# Mutating an antibody against a helical site on an EthD family reductase

A protein surface that mixes nonpolar side chains with arginines poses two chemical problems. A binder must cover the nonpolar atoms closely enough to displace water, and it must accommodate long, charged side chains that can either pair with a partner or stay solvated. The target here, an EthD family reductase from Actinomycetota, presented such a surface, formed mostly by helices. The binder was an antibody Fv.

Target sequence, possibly one domain of the protein: MDSFKAISCWSAPRPGEVEEFERHYWEVHVPLAAAIPGTVSLTLTRTDEGLEGAPPSYYRVAETVFESREALAAAMRTPQWAALRADAAVMHERFGVTLANGLGTPRPVELSAGG

Starting antibody: VH: EVQLVQSGAEVKKPGASVKVSCKASGYSLSSYIMYWVRQAPGQGLEWIGEILPQFDDKNFNEKFKSRATLTVDTSTSTAYLELSSLRSEDTAVYYCARDFIFDYWGQGTLVTVSS VL: DIQMTQSPSSLSASVGDRVTITCKASQNVENFLAWFQQKPGKAPKGLIRSATTLESGVPSRFSGSGSGTDFTLTISSLQPEDFATYYCQQYDDYPLTFGQGTKVEIK

This is the structural model for those sequences.
């Protein structure tokens, strides 16, 4: 099965705004993301720590899987996608967060025993 | 700051073609849908079509589908509308706009078709 | 195609008046409706998205309401800078279509 993944990484909100950001994220942004037609899976991660004592490079990460690159393109033409993108602009303006995106083909790797 | 700057006014004869440019700055042109809309003198707005550059994905109003070409040059951050087989009814101001929920429109390009 | 019909086609009002413009879609467009303001010689400017959500920087005297087929733009207290033509636009289905416009004149 050929799948295609969008990885969206949000920077941290301004100090003192984390609770308001999380409320907006879960009450407004996530429902919009979950409504995107053709989504195979949506996984959300909040990174509170970086490896080896480093500060985390991102704050909120979303991984959205589609059946293909073409399925993502079709999703991007929907009014649901437009609503999601508009809310991303609201988040930038309200919380000072920035969004970085990457698109690619995930490749599973067979794990060693006990993996 | 996001800006869309369009090419200057054009005067064309019936049967000719026109190519209107829309130079984008302040964002990644390839990542957003670019809409093209026109407005005949004293008339309302009419959607011509759209392009999602990263995917070379296009959709057109059927009225224009046989005569309109949408392209993007990512090296110059410029979108183009080409309209062929011009008629006097094509006299209008042509606008580019980013994303249909839109804070960002070009200033408009007047195309006049007359003998 | 989804036809968008605005009422009235034009109106005159005084500064401070409450102005109401309606937009009717020929079929259910859910809340995928936008409102635009266009001043003479200028490109349109977005006011409302998703039927009710104000765009950034739009004064709070503007509001949108409705869903499905019937939508309303309201200006609660008309100001001199609100002289313009207003358009609704549906983005539920292709082709994207606009209402014919409502011209607001201020005395």
């Amino acid at each position: 099965m050929d799948s295609f993944k969008a990885i969206s990484c949000w920077s941290a909100p301004r100090p003192g705004e984390v609770e308001e950001f999380e409320r907006h994220y879960w009450e407004v942004h996530v429902p919009l993301a979950a409504a995107i037609p053709g989504t195979v899976s949506l996984t959300l991660t909040r990174t509170d720590e970086g490896l080896e004592g480093a500060p985390p490079s991102y704050y909120r990460v979303a991984e959205t899987v589609f059946e293909s690159r073409e399925a993502l393109a079709a999703a991007m033409r929907t009014p649901q996608w437009a609503a999601l993108r508009a809310d991303a602009a609201v988040m930038h303006e309200r919380f000072g967060v920035t969004l970085a995106n990457g698109l690619g083909t995930p490749r599973p790797v067979e794990l060693s025993a006990g993996g | 700051e996001v800006q869309l700057v369009q090419s200057g006014a054009e005067v064309k004869k019936p049967g000719a073609s026109v190519k209107v440019s829309c130079k984008a700055s302040g964002y990644s042109l390839s990542s957003y849908i670019m809409y093209w809309v026109r407005q005949a003198p004293g008339q309302g707005l009419e959607w011509i079509g759209e392009i999602l550059p990263q995917f070379d994905d296009k959709n057109f109003n059927e009225k224009f589908k046989s005569r309109a070409t949408l392209t993007v040059d990512t090296s110059t951050s410029t979108a183009y509308l080409e309209l062929s087989s011009l008629r006097s009814e094509d006299t209008a101001v042509y606008y580019c706009a980013r994303d249909f929920i839109f804070d960002y429109w070009g200033q408009g390009t007047l195309v006049t078709v007359s003998s | 195609d989804i036809q968008m019909t605005q009422s009235p086609s034009s109106l005159s009002a005084s500064v401070g008046d409450r102005v109401t413009i309606t937009c009717k879609a020929s079929q259910n467009v859910e809340n995928f409706l936008a409102w635009f303001q266009q001043k003479p010689g200028k490109a349109p400017k977005g006011l409302i998205r998703s039927a009710t959500t104000l765009e950034s920087g739009v004064p709070s005297r503007f509001s949108g309401s409705g869903s499905g087929t019937d939508f309303t733009l309201t200006i609660s207290s008309l100001q001199p800078e609100d002289f313009a033509t207003y358009y609704c636009q549906q983005y539920d289905d292709y082709p994207l279509t606009f209402g014919q416009g409502t011209k607001v004149e201020i005395k």

All structures and binding outcomes were computational estimates, and none was measured. Residues are numbered sequentially along each chain, not by an antibody scheme. Antibody residues are labelled heavy-chain or light-chain, and all others belong to the target.

In the starting model, the heavy-chain CDR-H2 loop met the stretch from Arg69 to Arg77, while CDR-H1 and CDR-H3 reached Ala82 and Arg85. The light chain contacted Arg77, Pro79, Gln80 and Ala86. Each variant was made from the current lead, initially the starting antibody, and compared with it.

## The arginines and the rim of the site

Affinity after heavy-chain Y32W, Q54R and D99P together with light-chain Y94V was predicted to stand below that of the current lead. No reliable bound arrangement emerged. Previously, heavy-chain Tyr32 (CDR-H1) had rested against Arg85, and heavy-chain Asp99 (CDR-H3) had formed a salt bridge with it. Heavy-chain Gln54 (CDR-H2) had made a backbone hydrogen bond with Arg69, and light-chain Tyr94 (CDR-L3) had hydrogen-bonded to the Arg77 backbone. Removing an acid and adding a base may have suited this arginine-rich surface poorly, but the four effects could not be separated.

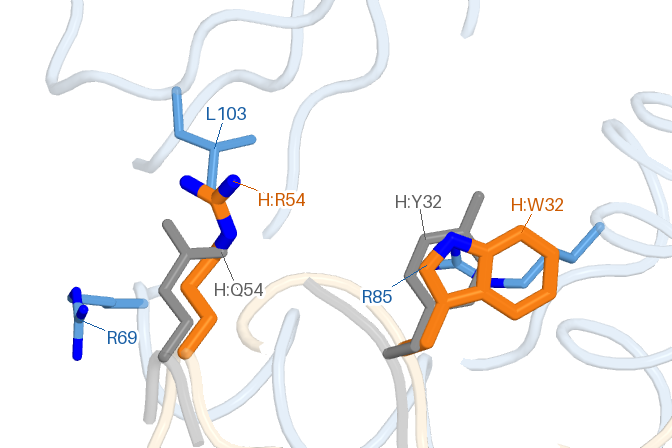
Heavy-chain Y32W and Q54R, laid onto the earlier pose near Arg69, Arg85 and Leu103, with old side chains gray, new ones orange and target residues blue. Throughout, dashed lines are the polar contacts of just the one model drawn; some don't hold up in repeat predictions, and the text doesn't count them.

Versus the current lead, the variant combining heavy-chain S31Y, D57W and F100M with light-chain S56R was predicted to be the weaker binder. It too could not be placed with confidence. In the lead, heavy-chain Ser31 (CDR-H1) had a backbone hydrogen bond with Arg85, heavy-chain Asp57 (CDR-H2) paired with Arg77, and heavy-chain Phe100 (CDR-H3) lay against Ala82. Light-chain Ser56 (CDR-L2) only grazed Glu93. Three mutations added considerable bulk, so crowding was possible, although no single cause was established.

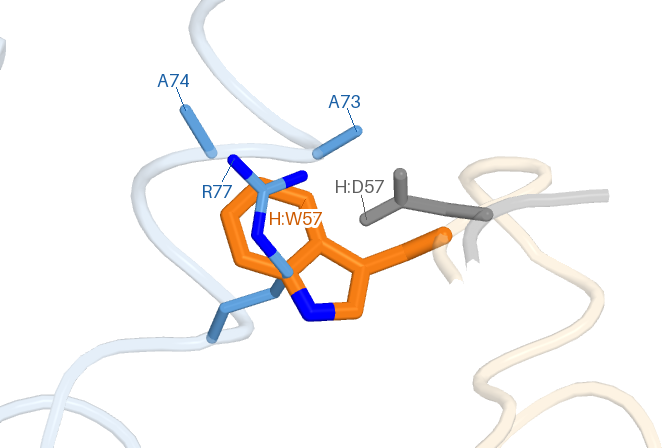
Heavy-chain D57W, laid onto the earlier pose beside Ala73, Ala74 and Arg77.

Introduced alone, light-chain S56G was a neutral change for predicted binding. The serine's faint contact with Glu93 disappeared, and glycine made no consistent contact of its own. This peripheral side chain apparently contributed little, and the lead was unchanged.

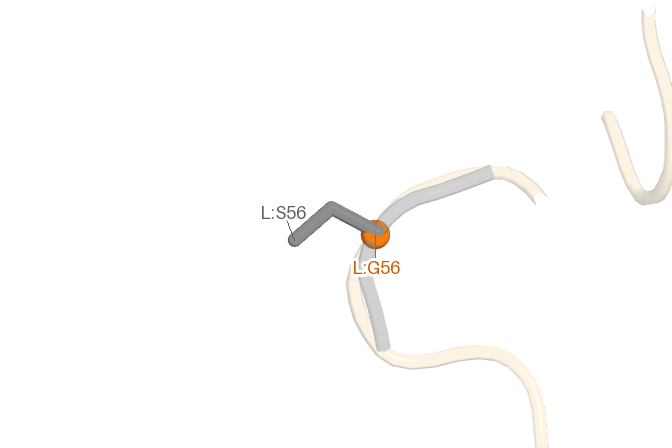
Light-chain S56G, with the old binder laid onto the new pose and no target residue near enough to be drawn.

## The surface around Pro79 and Arg85

Predicted affinity after light-chain F32W stood far above that of the current lead. The phenylalanine, in CDR-L1, had covered Pro79 and Gln80. Tryptophan kept both contacts and extended to Ala83. Proline rings stack well against aromatic faces, and a small alanine leaves room for a large ring to approach a helix, so the gain plausibly came from burying more of this surface. The variant became the lead.

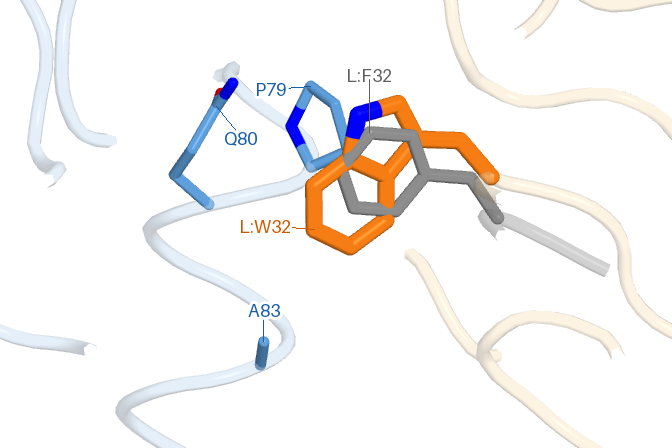
Light-chain F32W with Pro79, Gln80 and Ala83.

Versus this lead, the heavy-chain Y32W variant was probably about as good a binder, according to the prediction. Tyrosine and tryptophan both lay against Arg85, whose flat, positively charged guanidinium group is a natural partner for an aromatic ring. Here the larger ring found no additional residue to contact, which may explain the unchanged result. The lead kept its tyrosine.

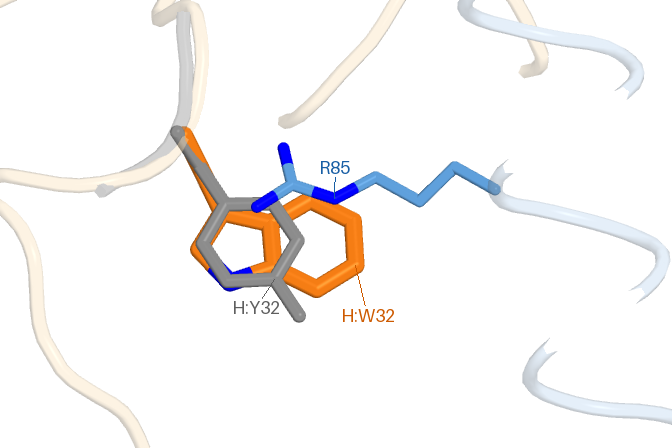
Heavy-chain Y32W beside Arg85.

Introduced into the lead, heavy-chain F100I was an improvement for modelled binding. In the lead's model, this CDR-H3 phenylalanine had pressed against Arg77, Thr78, Pro79 and Ala82, whereas isoleucine only brushed the same residues. Light-chain Arg49, in the framework, also lost its contact with Ala86. The contacts therefore did not explain the gain, although a compact, branched side chain may have fitted more easily between the two proteins. F100I was carried forward.

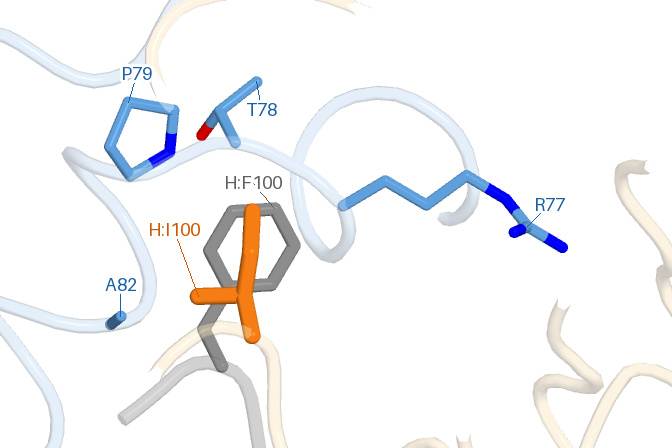
Heavy-chain F100I with Arg77, Thr78, Pro79 and Ala82.

## Heavy-chain neighbours of Arg77

Computed affinity after heavy-chain D57A stood about level with that of the current lead. The aspartate had formed both a salt bridge and a backbone hydrogen bond with Arg77, while alanine kept no persistent contact. An exposed ion pair often yields little net energy because both charges must shed water to form it, and that may have applied here. The mutation was not adopted at this point.

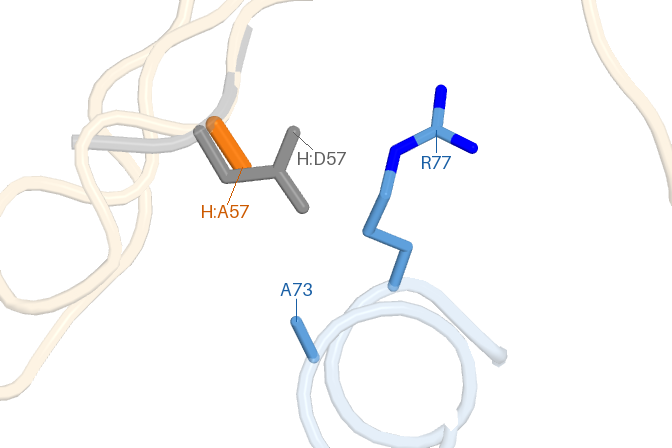
Heavy-chain D57A near Ala73 and Arg77.

Versus the current lead, the heavy-chain I33T variant was expected to bind about equally well. The CDR-H1 isoleucine had leaned on Arg77, and the smaller, more polar threonine made only glancing contact with Met76 and Arg77. Elsewhere, heavy-chain Ile100 settled against Pro79, while light-chain Tyr94 stopped packing against Arg77. These shifts may have offset one another, and the lead was retained.

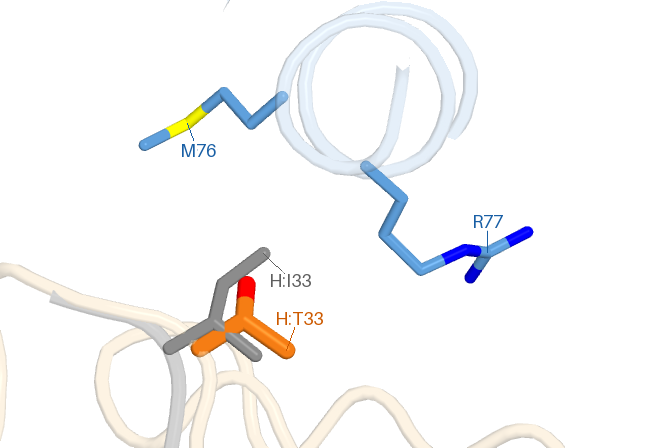
Heavy-chain I33T near Met76 and Arg77.

## Aromatic contacts at Pro79 and Met76

Introduced into the lead, light-chain Y91R was a large setback for predicted binding. The CDR-L3 tyrosine had rested on Pro79, and with arginine the complex could not be modelled confidently. A flexible, charged side chain was probably a poor substitute for a ring against nonpolar proline, especially on a surface already bearing arginines.

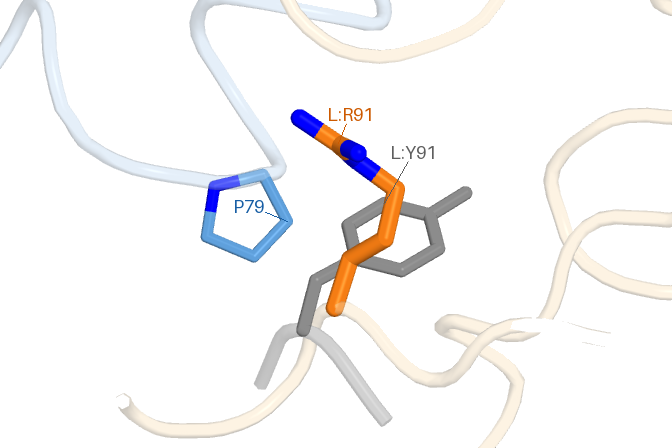
Light-chain Y91R at Pro79.

Affinity after heavy-chain F55G was computed to lie far below that of the current lead. This CDR-H2 phenylalanine had spanned Arg69, Leu72, Ala73 and Met76, which offered a nonpolar patch along one helical face, edged by the arginine. Glycine held none of these contacts. The loss most likely reflected leaving that patch uncovered.

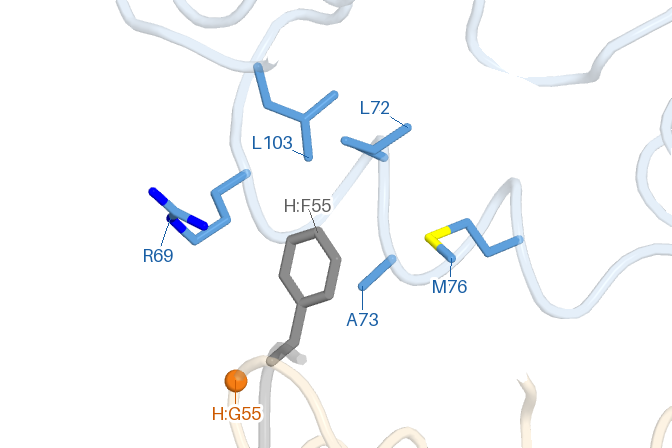
Heavy-chain F55G with Arg69, Leu72, Ala73, Met76 and Leu103.

Versus the current lead, the heavy-chain F55Q variant was predicted to be a much weaker binder. The ring's four contacts gave way to a model with no dependable binding position. Glutamine has a substantial side chain, but its polar amide would find few hydrogen-bond partners among leucine, alanine and methionine. Merely occupying the position appeared insufficient.

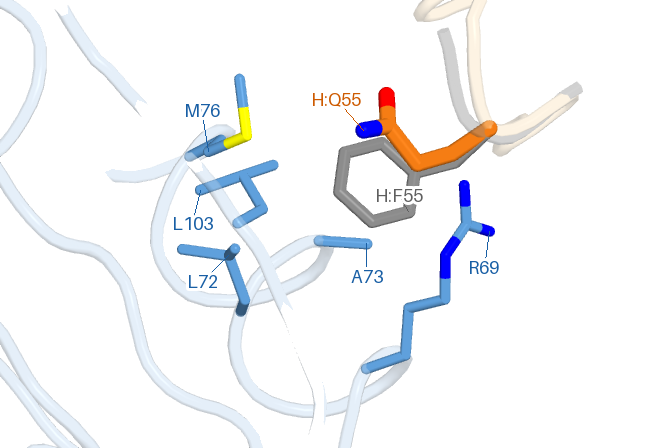
Heavy-chain F55Q, laid onto the earlier pose with Arg69, Leu72, Ala73, Met76 and Leu103.

Introduced into the lead, light-chain Y91G was a severe setback for modelled binding. With the tyrosine over Pro79 removed, the antibody's placement again became uncertain. Since glycine adds neither charge nor bulk, the simplest explanation covering both Y91R and Y91G was loss of the ring itself, which may also have supported the neighbouring loops. The lead remained the design carrying light-chain F32W and heavy-chain F100I.

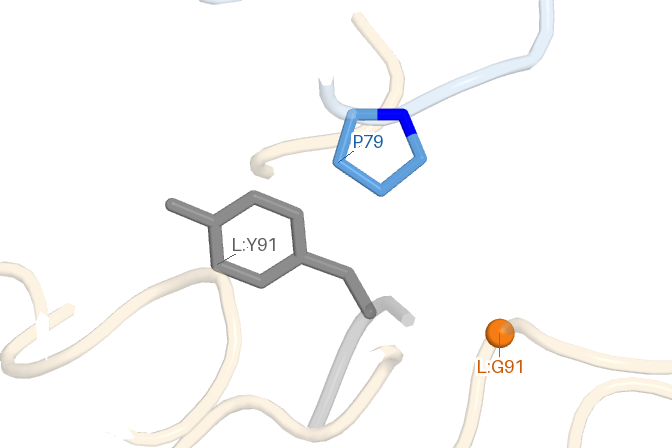
Light-chain Y91G at Pro79.

## Arg77 and the flanking helices

Predicted affinity after heavy-chain D57Q stood roughly level with that of the current lead. The aspartate's salt bridge and backbone hydrogen bond with Arg77 were replaced by marginal contacts with Glu70 and Ala73. As with alanine, removing the charge had no evident cost, reinforcing the inference that this ion pair was dispensable. The mutation was not kept.

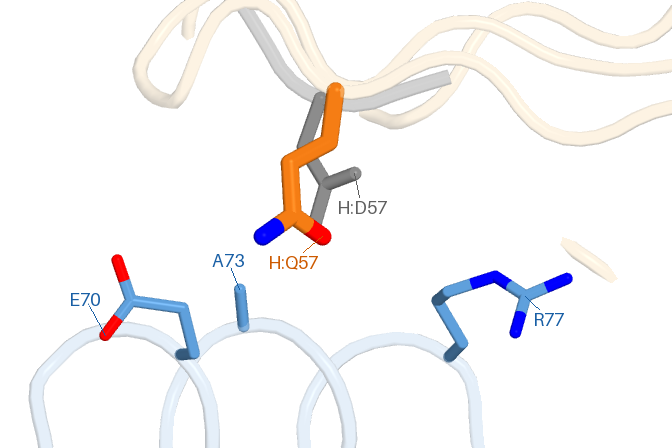
Heavy-chain D57Q with Glu70, Ala73 and Arg77.

Versus the current lead, the light-chain Y94T variant was a comparable binder in the prediction. The tyrosine had lain along Arg77 and hydrogen-bonded to its backbone, whereas the shorter threonine made no lasting contact with the target. Heavy-chain Ile100 gained packing against Pro79, perhaps in compensation. This CDR-L3 tyrosine seemed much more replaceable than light-chain Tyr91, but the lead stayed as it was.

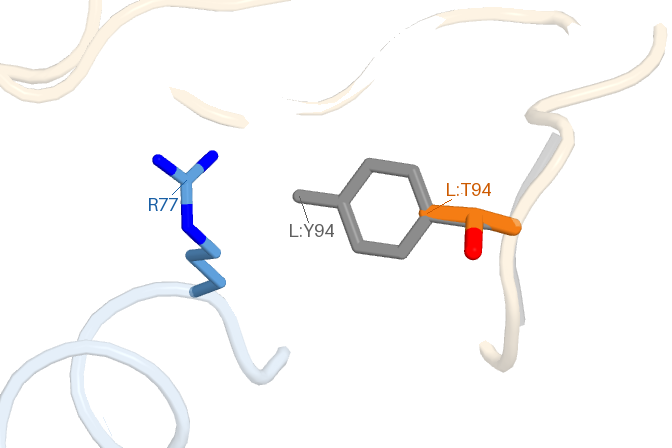
Light-chain Y94T near Arg77.

Introduced together, heavy-chain Y32W, I33T, D57A and I101T were a large improvement for predicted binding. Heavy-chain Trp32 and Thr33 preserved their predecessors' packing on Arg85 and Arg77, respectively. Heavy-chain Ala57 gave up the bonds to Arg77 and only skimmed that residue and Ala73, while heavy-chain Thr101 (CDR-H3) touched Ala82 as lightly as isoleucine had. Elsewhere, heavy-chain Leu52 gained packing on Arg77, heavy-chain Ile100 gained it on Thr78, and heavy-chain Gln54 formed a backbone hydrogen bond with Arg69. Light-chain Tyr94 lost its packing on Arg77.

These changes suggested that the heavy chain had seated itself more favorably. The first three mutations had each been neutral alone, and I101T was never tested separately, so an effect of I101T could not be distinguished from cooperation among them. All four entered the lead.

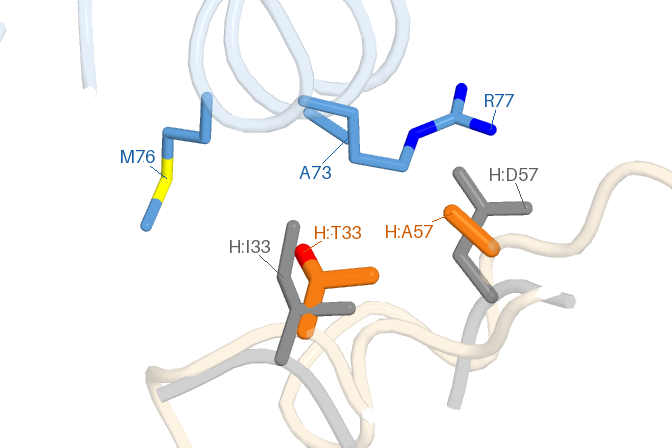
Heavy-chain D57A and I33T with Ala73, Met76 and Arg77.

Affinity after heavy-chain S31I, A57L and I100T together with light-chain Y91P was predicted to fall far below that of the current lead. No convincing complex was obtained. In the lead, heavy-chain Ser31 had made its backbone hydrogen bond with Arg85, and heavy-chain Ala57 had lightly touched Ala73 and Arg77. Heavy-chain Ile100 had covered Thr78 and Pro79, with light-chain Tyr91 also on Pro79. Two partners of that proline thus changed at once. Losing the tyrosine was a plausible cause given the earlier variants, but it was not isolated here.

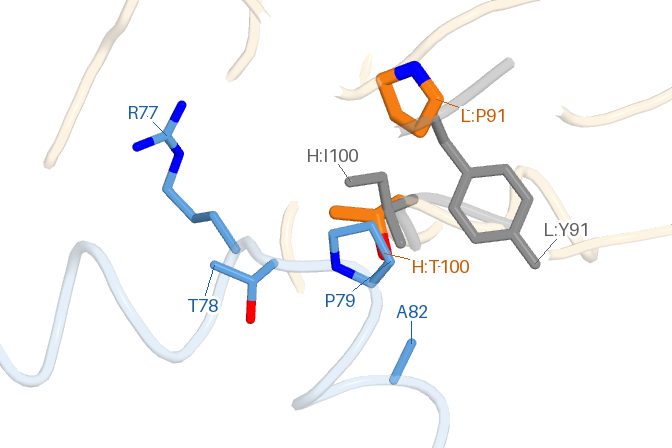
Heavy-chain I100T and light-chain Y91P with Arg77, Thr78, Pro79 and Ala82.

Versus the current lead, the heavy-chain F55L variant was computed to be a far weaker binder. Leucine retained contact with Arg69, Leu72 and Ala73 but missed Met76. Heavy-chain Thr33 and Leu52 lost their packing on Arg77, and new packing of heavy-chain Glu50 on Arg77 and heavy-chain Gln54 on Leu103 evidently did not compensate. Taken with glycine and glutamine, this suggested that the patch needed the reach and flat face of a ring as well as hydrophobicity. The lead was kept.

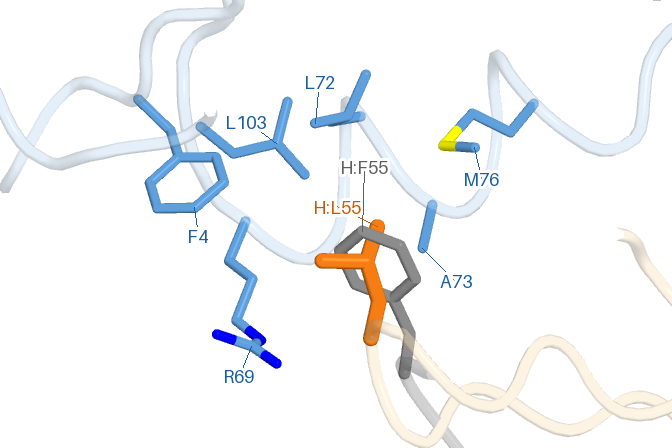
Heavy-chain F55L with Phe4, Arg69, Leu72, Ala73, Met76 and Leu103.

## The assembled interface

The best design overall carried light-chain F32W and heavy-chain Y32W, I33T, D57A, F100I and I101T. It was predicted to bind far better than the starting antibody, and its interface was modelled with confidence.

Final antibody: VH: EVQLVQSGAEVKKPGASVKVSCKASGYSLSSWTMYWVRQAPGQGLEWIGEILPQFDAKNFNEKFKSRATLTVDTSTSTAYLELSSLRSEDTAVYYCARDITFDYWGQGTLVTVSS VL: DIQMTQSPSSLSASVGDRVTITCKASQNVENWLAWFQQKPGKAPKGLIRSATTLESGVPSRFSGSGSGTDFTLTISSLQPEDFATYYCQQYDDYPLTFGQGTKVEIK

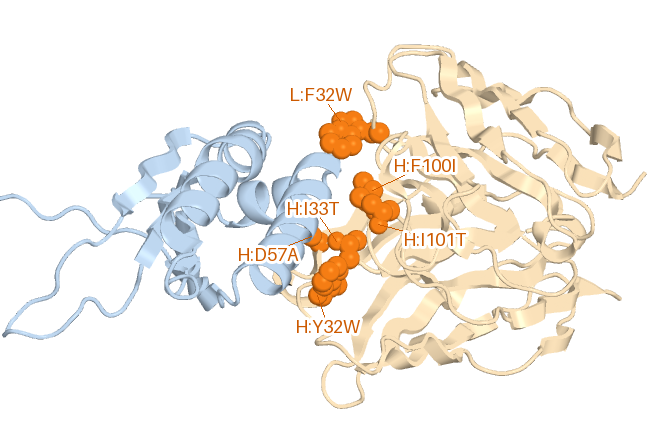
The final complex, with the target pale blue, the antibody pale orange and side chains that differ from the start shown as orange spheres.

The predictions favored aromatic coverage of two largely nonpolar patches. One called for heavy-chain Phe55 across Arg69, Leu72, Ala73 and Met76. The other, centred on Pro79, called for light-chain Tyr91 and the larger ring of light-chain Trp32, which also reached Gln80 and Ala83. Beside them, branched heavy-chain Ile100 was preferred to phenylalanine.

Requirements near the arginines appeared looser. Either tyrosine or tryptophan at heavy-chain position 32 suited Arg85. Around Arg77, heavy-chain position 57 tolerated alanine or glutamine and light-chain position 94 tolerated threonine, although the final model did pair Arg77 with heavy-chain Glu50. Heavy-chain Thr33, Ala57 and Thr101 were favored only as a group with heavy-chain Trp32. The changes most clearly to avoid were those that removed the ring at heavy-chain position 55 or light-chain position 91, where every replacement tried, whether small, polar, charged or aliphatic, gave much weaker predicted binding.